Mutations in an antibody Fv directed at a Sulfolobaceae lipoate–protein ligase

Target, lipoate–protein ligase from Sulfolobaceae (possibly a single domain): MDVFKVNLMLCEKVFRSKQGKTVILRVYFDGKIEKVEITGDFFADEKDLEMLEKYLRDLKIPKIEIIGFDPEEILEKIKDCL

Starting Fv: VH: QVQLQESGPGLVKPSETLSLTCTVSGFSVSDDFVHWVRQAPGKGLEWLGVILSVGNPNYNTPFTSRLTISVDTSKNQFSLKLSSVTAADTAVYYCARERDAILDHWGQGTLVTVSS VL: EIVLTQSPDFQSVTPKEKVTITCRASQSVFRVLHWYQQKPDQSPKLLIKHATTLESGIPSRFSGSGSGTDFTLTINSLEAEDAATYYCQQSLKAPVTFGQGTKLEIK

Structure prediction before any mutation:
């Protein structure tokens, strides 16, 4: 990872999940997805959220449950950034 | 393109039920949310509630006992019913489309007057 | 409930001057805050979405700034047609809430 690179492209999506929670998704690119950040009006275990963010860099969904949104909703929004 | 239009009777008697329809076009009711917002004469905007076509409605707390919001996907119509109205319910009523947490398109609004 | 407090409630302004309107949220709304213009007998019109993004078709004299709890709408060179009431609105958390409004009049 190039921590000194200042030209990362950012795609930000804000949407309301089917469960009614507001989700703020940030996707950072440098030829590939470098980082995924998910915040918003939901509550999630920090470890589960970190795992989801890690898997989403490869467009994959881990077997976890998050209260407030279905992980597939995030994947669909990431695809809109590509 | 995206269009919303409110319709219904302009005059409602106290204690009766206010009933409005929002007819929409130009977007998929399965992908976006429709909100109801009202504005009493000379006053600010007051959020009433929201519904996704396949989801549950979510109502503003003061209205939970009187308000029903529903959708008829075959007719591209959203409905609002507000029971037991008083003069305080006199307002212009709007429907609005939400996409990406933004109320980006609004109907023209319809004035409902509650009067004997 | 997230309360949005606008300032000022009312302002009489001279054409071509810069106008600033503020909106303070009672808790963070991140950038999920929007600005609307409403002229008499019209529905609200979206000006600024997600705090800073100008809506398509809105003149560049309008701009928005801020995040978290403190937000500002700026009209850089006021025109006569900008006489209206302006509302901020958050969509982060239900219930959706609006500021009380700021009415601008032309001197």
């Amino acid at each position: 990872m190039d921590v000194f690179k200042v030209n990362l492209m950012l795609c930000e999506k804000v949407f309301r999940s089917k469960q009614g929670k507001t989700v703020i998704l940030r996707v950072y690119f440098d030829g590939k997805i470098e980082k995924v950040e998910i915040t918003g009006d939901f509550f999630a275990d920090e470890k589960d959220l970190e795992m989801l963010e890690k898997y989403l860099r490869d467009l994959k969904i881990p077997k976890i449950e998050i209260i407030g949104f279905d992980p597939e909703e995030i994947l669909e929004k990431i695809k809109d950034c590509l | 393109q995206v269009q919303l239009q409110e319709s219904g009777p302009g005059l409602v008697k106290p204690s009766e039920t206010l009933s409005l329809t929002c007819t929409v076009s130009g977007f998929s009711v399965s992908d976006d949310f429709v909100h109801w917002v009202r504005q009493a004469p000379g006053k600010g905007l007051e959020w009433l509630g929201v519904i996704l076509s396949v989801g549950n409605p979510n109502y503003n707390t003061p209205f939970t006992s009187r308000l029903t919001i529903s959708v008829d996907t075959s007719k591209n119509q959203f409905s609002l019913k507000l029971s037991s109205v008083t003069a305080a319910d006199t307002a212009v009523y709007y429907c609005a489309r939400e996409r990406d947490a933004i109320l980006d398109h609004w109907g023209q609004g319809t004035l409902v007057t509650v009067s004997s | 409930e997230i309360v949005l407090t606008q300032s000022p409630d009312f302002q009489s302004v001279t054409p071509k001057e810069k106008v600033t309107i503020t909106c303070r949220a009672s808790q963070s709304v991140f950038r999920v805050l929007h600005w609307y213009q409403q002229k008499p007998d019209q529905s609200p019109k979206l000006l600024i979405k997600h705090a800073t993004t100008l809506e398509s078709g809105i003149p560049s004299r309008f701009s928005g700034s801020g995040s978290g709890t403190d937000f500002t709408l700026t009209i850089n060179s006021l025109e006569a047609e900008d006489a209206a009431t302006y509302y901020c609105q958050q969509s982060l958390k239900a219930p959706v809430t609006f500021g009380q409004g700021t009415k601008l009049e032309i001197k």

The site lies mostly on the target's β-strands. Binder residues carry H: or L: for the heavy or light chain, target residues have no prefix, and numbering is sequential along each chain. At the start, H:Phe33 and H:Glu98 meet Arg16, while L:Phe30, L:Val32 and L:His50 cover the hydrophobic pair Val14 and Ile24. CDR-L3 makes backbone hydrogen bonds to Arg16 and Thr22 and rests against Asp41 in a loop. Nothing here is measured; all structures and effects on binding are computed.

The first round applies H:E98F/H:D100L/L:S91Y to the starting design. In CDR-H3, H:Glu98 forms a salt bridge with Arg16, and H:Asp100 grazes Val14, Phe15 and Lys77; in CDR-L3, the L:Ser91 backbone bonds to Arg16 and Thr22. The combination is predicted to weaken affinity greatly and is dropped. No reliable pose emerges. Replacing two acids with hydrophobic groups near basic residues is a plausible cause, though the mutations are not separated.

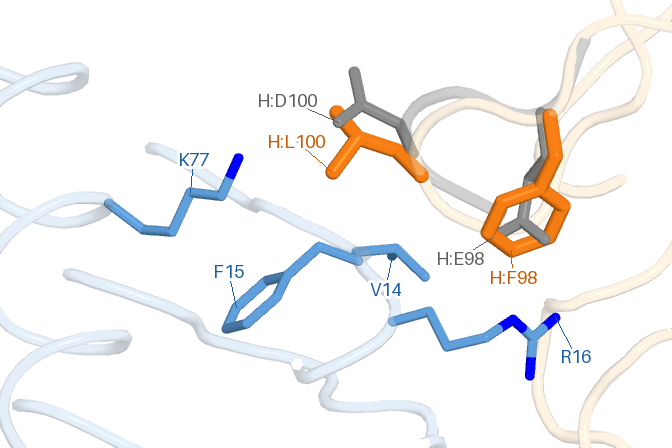
H:D100L and H:E98F laid onto the earlier pose near Val14, Phe15, Arg16 and Lys77, with old side chains gray, new ones orange and target residues blue. Only one of the repeated predictions is pictured each time, with dashes for its possible hydrogen bonds; the text counts only contacts that most of the models share.

H:F33Y adds a hydroxyl to the CDR-H1 ring that lies against Arg16. With it, the binder likely ranks alongside the running best, which remains the starting design. Tyrosine keeps the packing and hydrogen-bonds to the backbone of Ser17, Lys18 and Gly20. These bonds may only repay the cost of displacing water.

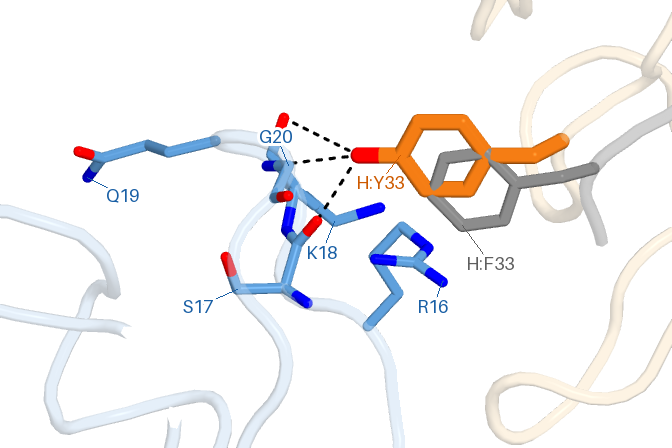
H:F33Y beside the target segment from Arg16 to Gly20.

H:S53G/H:A101F/L:S91N changes a CDR-H2 serine with no lasting contact, a CDR-H3 alanine that brushes Val14 and Phe15, and the serine bonded to Arg16 and Thr22. The variant is expected to hold the target far less firmly and is set aside. It cannot be placed with confidence. Crowding by the larger side chains or loosening by glycine could be responsible.

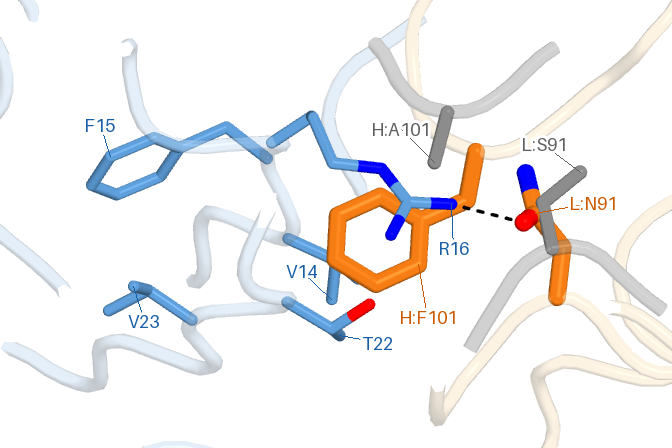
H:A101F and L:S91N with Val14, Phe15, Arg16 and Thr22.

L:L92Y/L:A94E/L:V96L alters CDR-L3, where L:Leu92 packs against Thr22 and bonds to it through the backbone, and the other two residues make no stable contact. The predicted effect on binding is positive, and the variant becomes the running best. L:Tyr92 keeps both Thr22 contacts, extends over Gly40 and Asp41, and hydrogen-bonds to the Gly40 backbone. L:Glu94 and L:Leu96 just reach Arg16, while L:Lys93 leaves Asp41. Broader packing or an acid near Arg16 might help, but no single mutation can be credited.

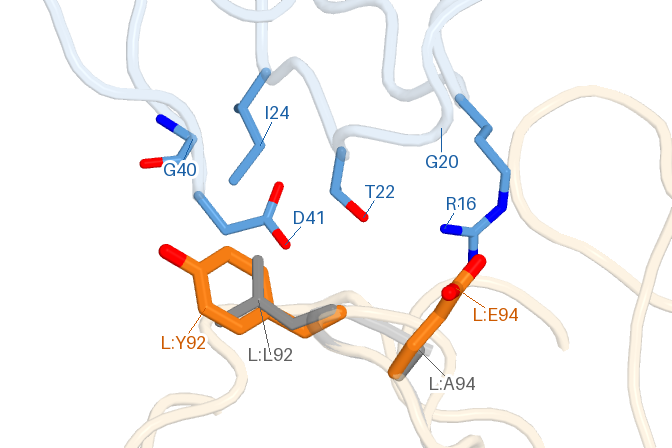
L:L92Y and L:A94E with Arg16, Gly20, Thr22, Gly40 and Asp41.

Next comes H:D100F/L:F30W/L:Y92N. In the running best, H:Asp100 now forms a salt bridge with Lys77 on a helix, L:Phe30 of CDR-L1 rests on Ile24, and L:Tyr92 spans Thr22, Gly40 and Asp41. When these mutations are applied, contact with the target should weaken sharply by prediction, so none is kept. There is no dependable pose to inspect, but the loss of an acid and the added aromatic bulk are both candidate causes.

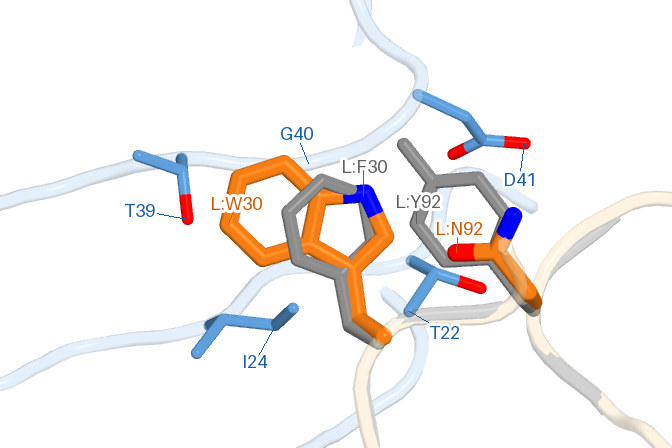
L:Y92N and L:F30W laid onto the earlier pose near Thr22, Ile24, Gly40 and Asp41.

H:D100E lengthens the acid paired with Lys77 by one methylene. It is predicted to leave affinity about as is, and aspartate stays. Glutamate loses the salt bridge and only skims Val14 and Phe15, which suggests that this exact pairing is dispensable.

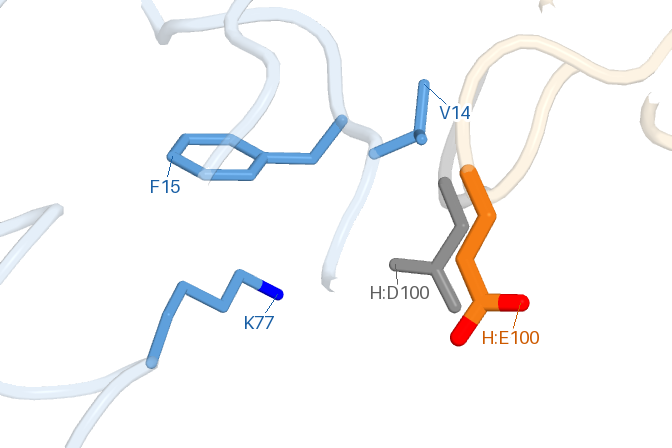
H:D100E with Val14, Phe15 and Lys77.

L:F30D replaces the ring on Ile24 with a short acid. The modelled binder likely ranks above the running best, and the mutation is carried forward. Aspartate still touches Ile24 and adds a salt bridge with Arg26. Nearby, L:Arg31 gains packing against Glu12 and L:Lys93 returns to Asp41, while L:Tyr92 loses its packing against Thr22. An acid probably suits this position because the hydrophobic patch is bordered by a positive charge that phenylalanine cannot neutralize.

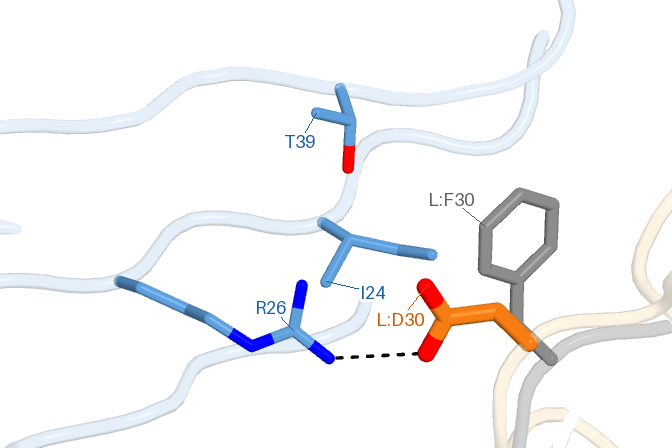
L:F30D with Ile24, Arg26 and Thr39.

H:V50I enlarges a CDR-H2 residue that has no persistent target contact. With it, the binder is predicted to hold the target more firmly, and this variant becomes the running best. Isoleucine makes only marginal contact with Arg16, and a salt bridge that L:Glu94 has by now formed with that arginine disappears. The contacts do not explain the gain.

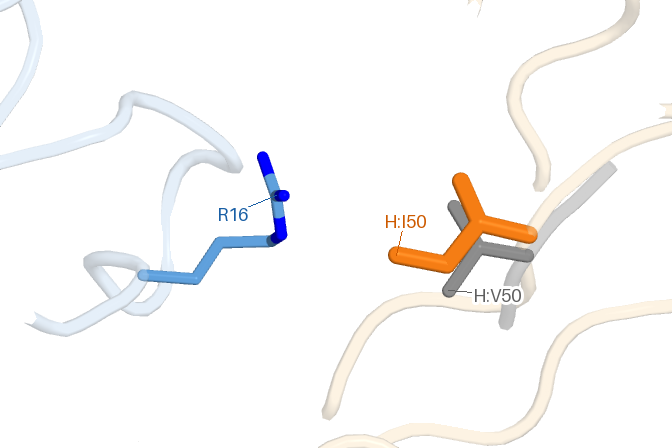
H:V50I beside Arg16.

L:D30E extends the acid that meets Ile24 and Arg26. Its computed effect on binding is neutral, so aspartate is retained. Glutamate preserves both contacts and adds a hydrogen bond to Thr39. Charge seems to matter more than length here.

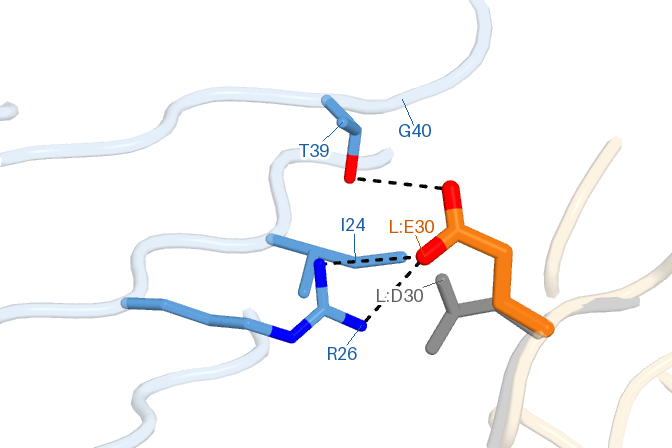
L:D30E with Ile24, Arg26, Thr39 and Gly40.

L:R31H replaces a CDR-L1 arginine that now forms a salt bridge with Glu12. When it is applied, binding is expected to persist essentially unchanged, and the running best stands. Histidine gives up the bridge and lightly touches Arg26. The ion pair probably contributes little on balance.

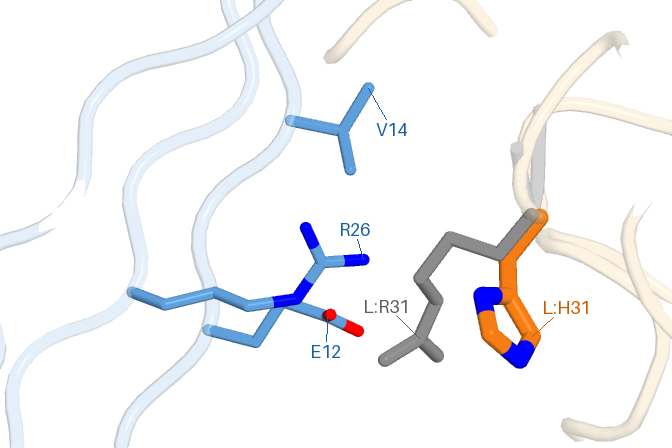
L:R31H with Glu12, Val14 and Arg26.

H:D100S exchanges the partner of Lys77 for a small neutral residue. It weakens predicted affinity and is not kept. Like glutamate earlier, serine lacks the bridge and merely grazes Val14 and Phe15. Since glutamate is tolerated, negative charge near this basic surface may count even without a direct ion pair.

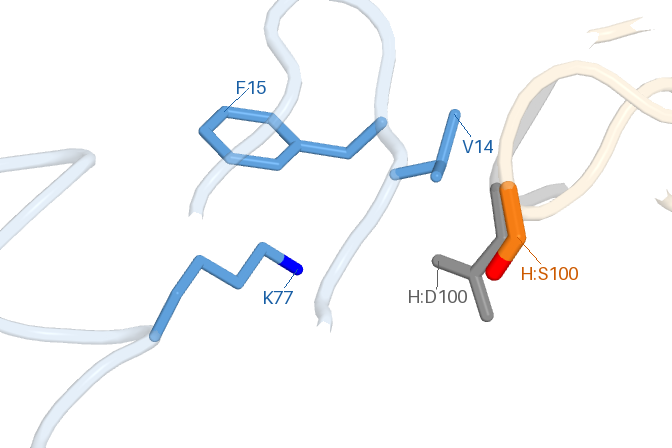
H:D100S with Val14, Phe15 and Lys77.

L:S91R puts a long, positive side chain on the residue whose backbone bonds to Arg16 and Thr22. The binder is predicted to rank far below the running best, and serine stays. The pose shifts, leaving the arginine in faint contact with Leu8, Leu10 and Tyr28. L:Val32 comes off Ile24, and L:Tyr92 loses its bond to Gly40. Arginine probably does not fit here and may also be repelled by Arg16.

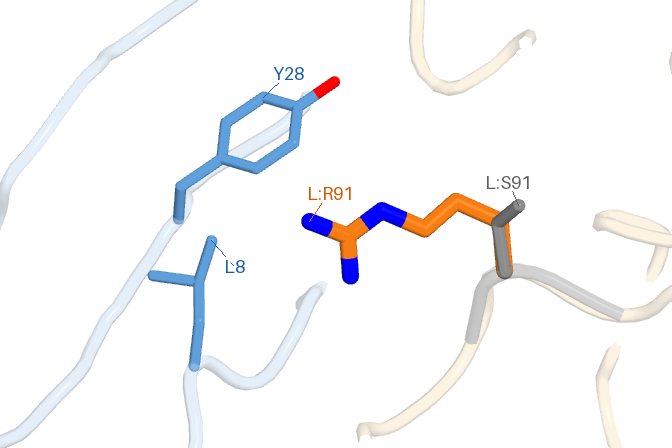
L:S91R near Leu8 and Tyr28, with the old binder laid onto the new pose.

H:D100F, this time alone, replaces the acid facing Lys77 with an aromatic ring. The binder is computed to hold the target much less firmly, and the mutation is discarded. The Fv adopts a different pose, with phenylalanine against Lys32 and Arg57 and its backbone bonded to Asp58. The penalty exceeds that of serine, suggesting that bulk compounds the loss of charge. This mutation could also account for the earlier result with H:D100F/L:F30W/L:Y92N.

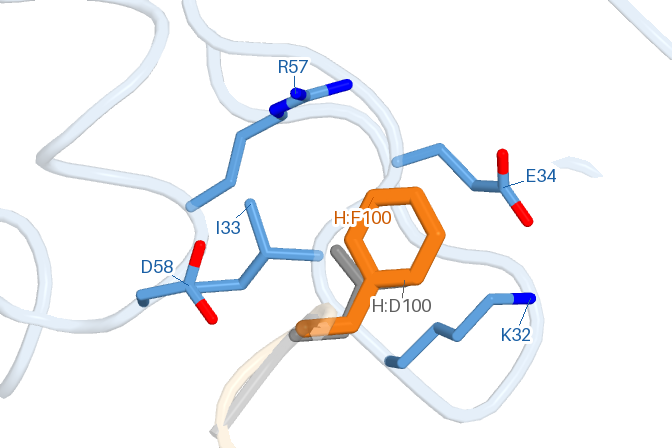
H:D100F near Lys32, Arg57 and Asp58, with the old binder laid onto the new pose.

L:R31Y again changes the arginine paired with Glu12. The expected effect on binding is neutral, and arginine remains. Tyrosine lies against Glu12 and Val14, and H:Ala101 settles onto Val14. The position appears to accept packing as readily as a salt bridge.

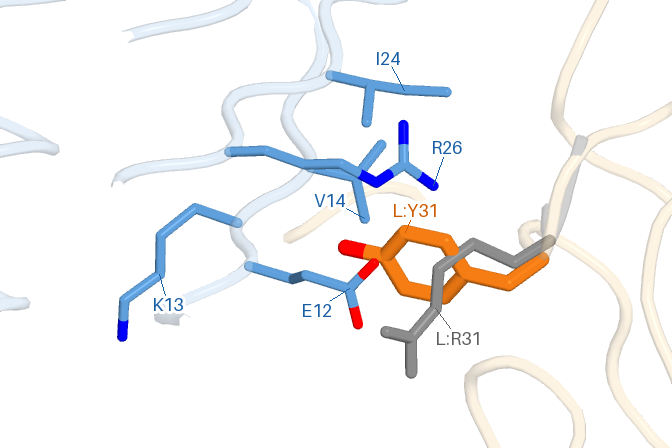
L:R31Y with Glu12, Val14, Ile24 and Arg26.

H:D100E revisits the partner of Lys77, now in a binder carrying L:F30D and H:V50I. When it is applied, the predicted grip on the target should remain about the same, and it is not adopted. Glutamate again only brushes Val14 and Phe15, consistent with a preference for charge over a particular geometry.

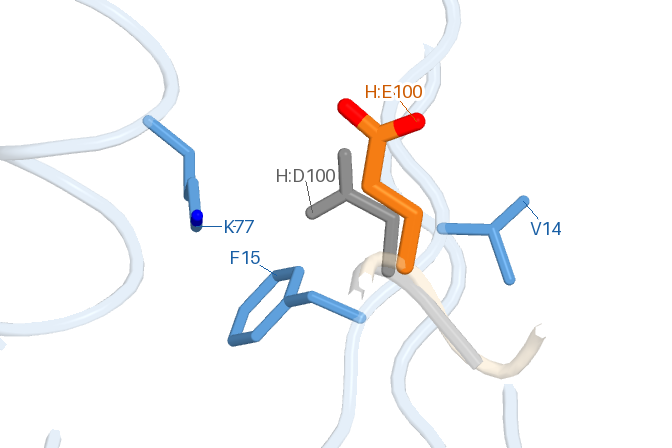
H:D100E beside Val14, Phe15 and Lys77.

H:E98Q converts the acid that packs against and pairs with Arg16 into an amide. It severely weakens predicted affinity and is rejected. No trustworthy pose is obtained. Because glutamine has nearly the same size and shape, the charge pairing with Arg16 is probably what anchors this part of the interface.

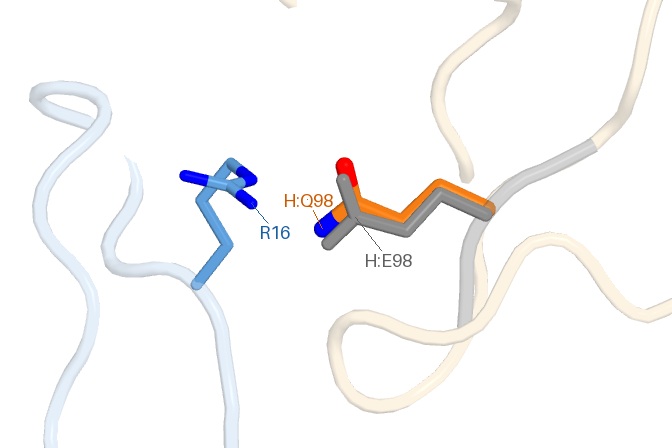
H:E98Q laid onto the earlier pose beside Arg16.

L:Y92L restores the starting leucine. At this stage the tyrosine packs against Ile24 and Gly40, bonds to the Gly40 backbone, and bonds to Thr22 through its own backbone. The modelled binder likely ranks alongside the running best, which keeps tyrosine. Leucine retains only the Thr22 bond; elsewhere, H:Ile50 closes on Arg16 and L:Ser91 loses its bond to it. Tyrosine thus seems unnecessary in this background, and its companion mutations may have contributed to the earlier gain.

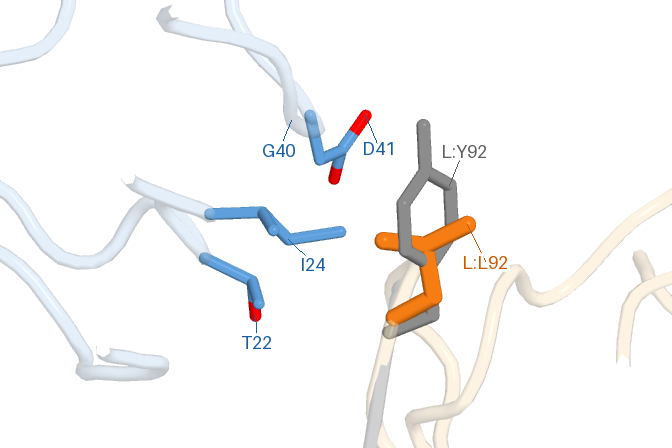
L:Y92L with Thr22, Ile24, Gly40 and Asp41.

H:A101L/L:D30Y/L:R31N changes the alanine near Val14 and Phe15, the aspartate on Ile24 and Arg26, and the arginine paired with Glu12. The variant is predicted to hold the target about as firmly and is not carried forward. L:Tyr30 keeps only the Ile24 contact, and L:Asn31 hydrogen-bonds to Glu12. H:Leu101 packs against Val14, Phe15, Arg16 and Thr22, and L:Tyr92 regains packing against Thr22. Arg16 gains contact with H:Ile50 and a salt bridge with L:Glu94, but loses its bond to L:Ser91. The new contacts may offset the lost CDR-L1 salt bridges.

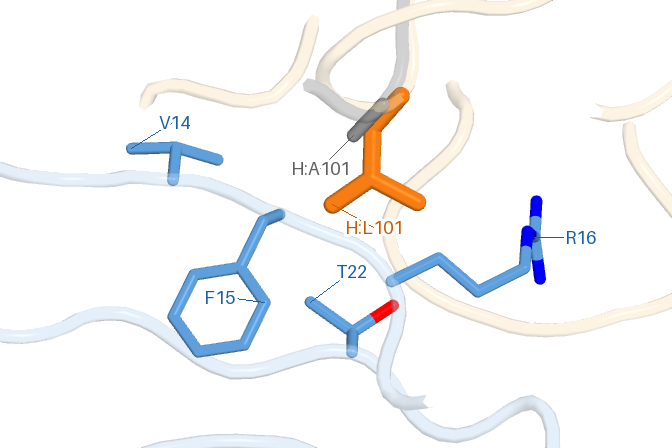
H:A101L with Val14, Phe15, Arg16 and Thr22.

The best design overall carries H:V50I/L:F30D/L:L92Y/L:A94E/L:V96L. It is predicted to bind far better than the start, and its interface is modelled with confidence.

Final Fv: VH: QVQLQESGPGLVKPSETLSLTCTVSGFSVSDDFVHWVRQAPGKGLEWLGIILSVGNPNYNTPFTSRLTISVDTSKNQFSLKLSSVTAADTAVYYCARERDAILDHWGQGTLVTVSS VL: EIVLTQSPDFQSVTPKEKVTITCRASQSVDRVLHWYQQKPDQSPKLLIKHATTLESGIPSRFSGSGSGTDFTLTINSLEAEDAATYYCQQSYKEPLTFGQGTKLEIK

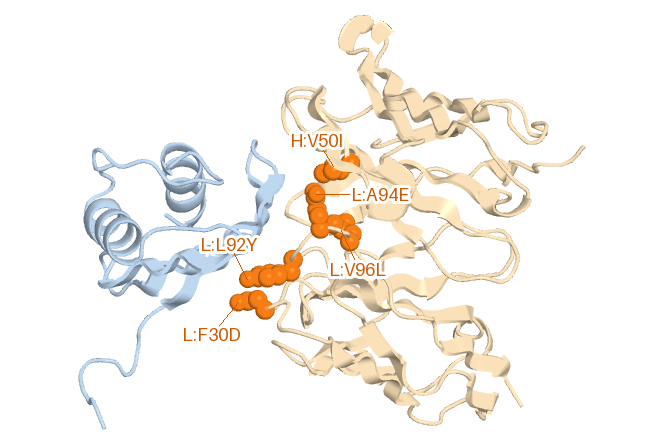
The whole final complex, with the target pale blue, the binder pale orange and side chains that differ from the start as orange spheres.

The predictions favor a binder that meets this target's basic residues with acids. The clearest requirement is H:Glu98 against Arg16. Either aspartate or glutamate serves at H:100, near Lys77, and at L:30, facing Arg26, although other changes may compensate for losing the latter. L:Val32 and L:His50 cover the Val14 and Ile24 patch, an aromatic ring at H:33 lies on Arg16, and H:Leu52 rests on Gly20. CDR-L3 supplies backbone bonds to Arg16 and Thr22, with a small serine at L:91 and either tyrosine or leucine at L:92, accompanied by L:Glu94 and L:Leu96. Isoleucine is preferred to valine at H:50 for reasons that remain unclear, and L:31 tolerates varied side chains.

The predictions disfavor neutralizing either CDR-H3 acid, placing a bulky hydrophobic group at H:100, and enlarging L:91, where only arginine is tested alone. Extra hydrogen bonds from H:33 or L:30 bring no predicted gain by themselves.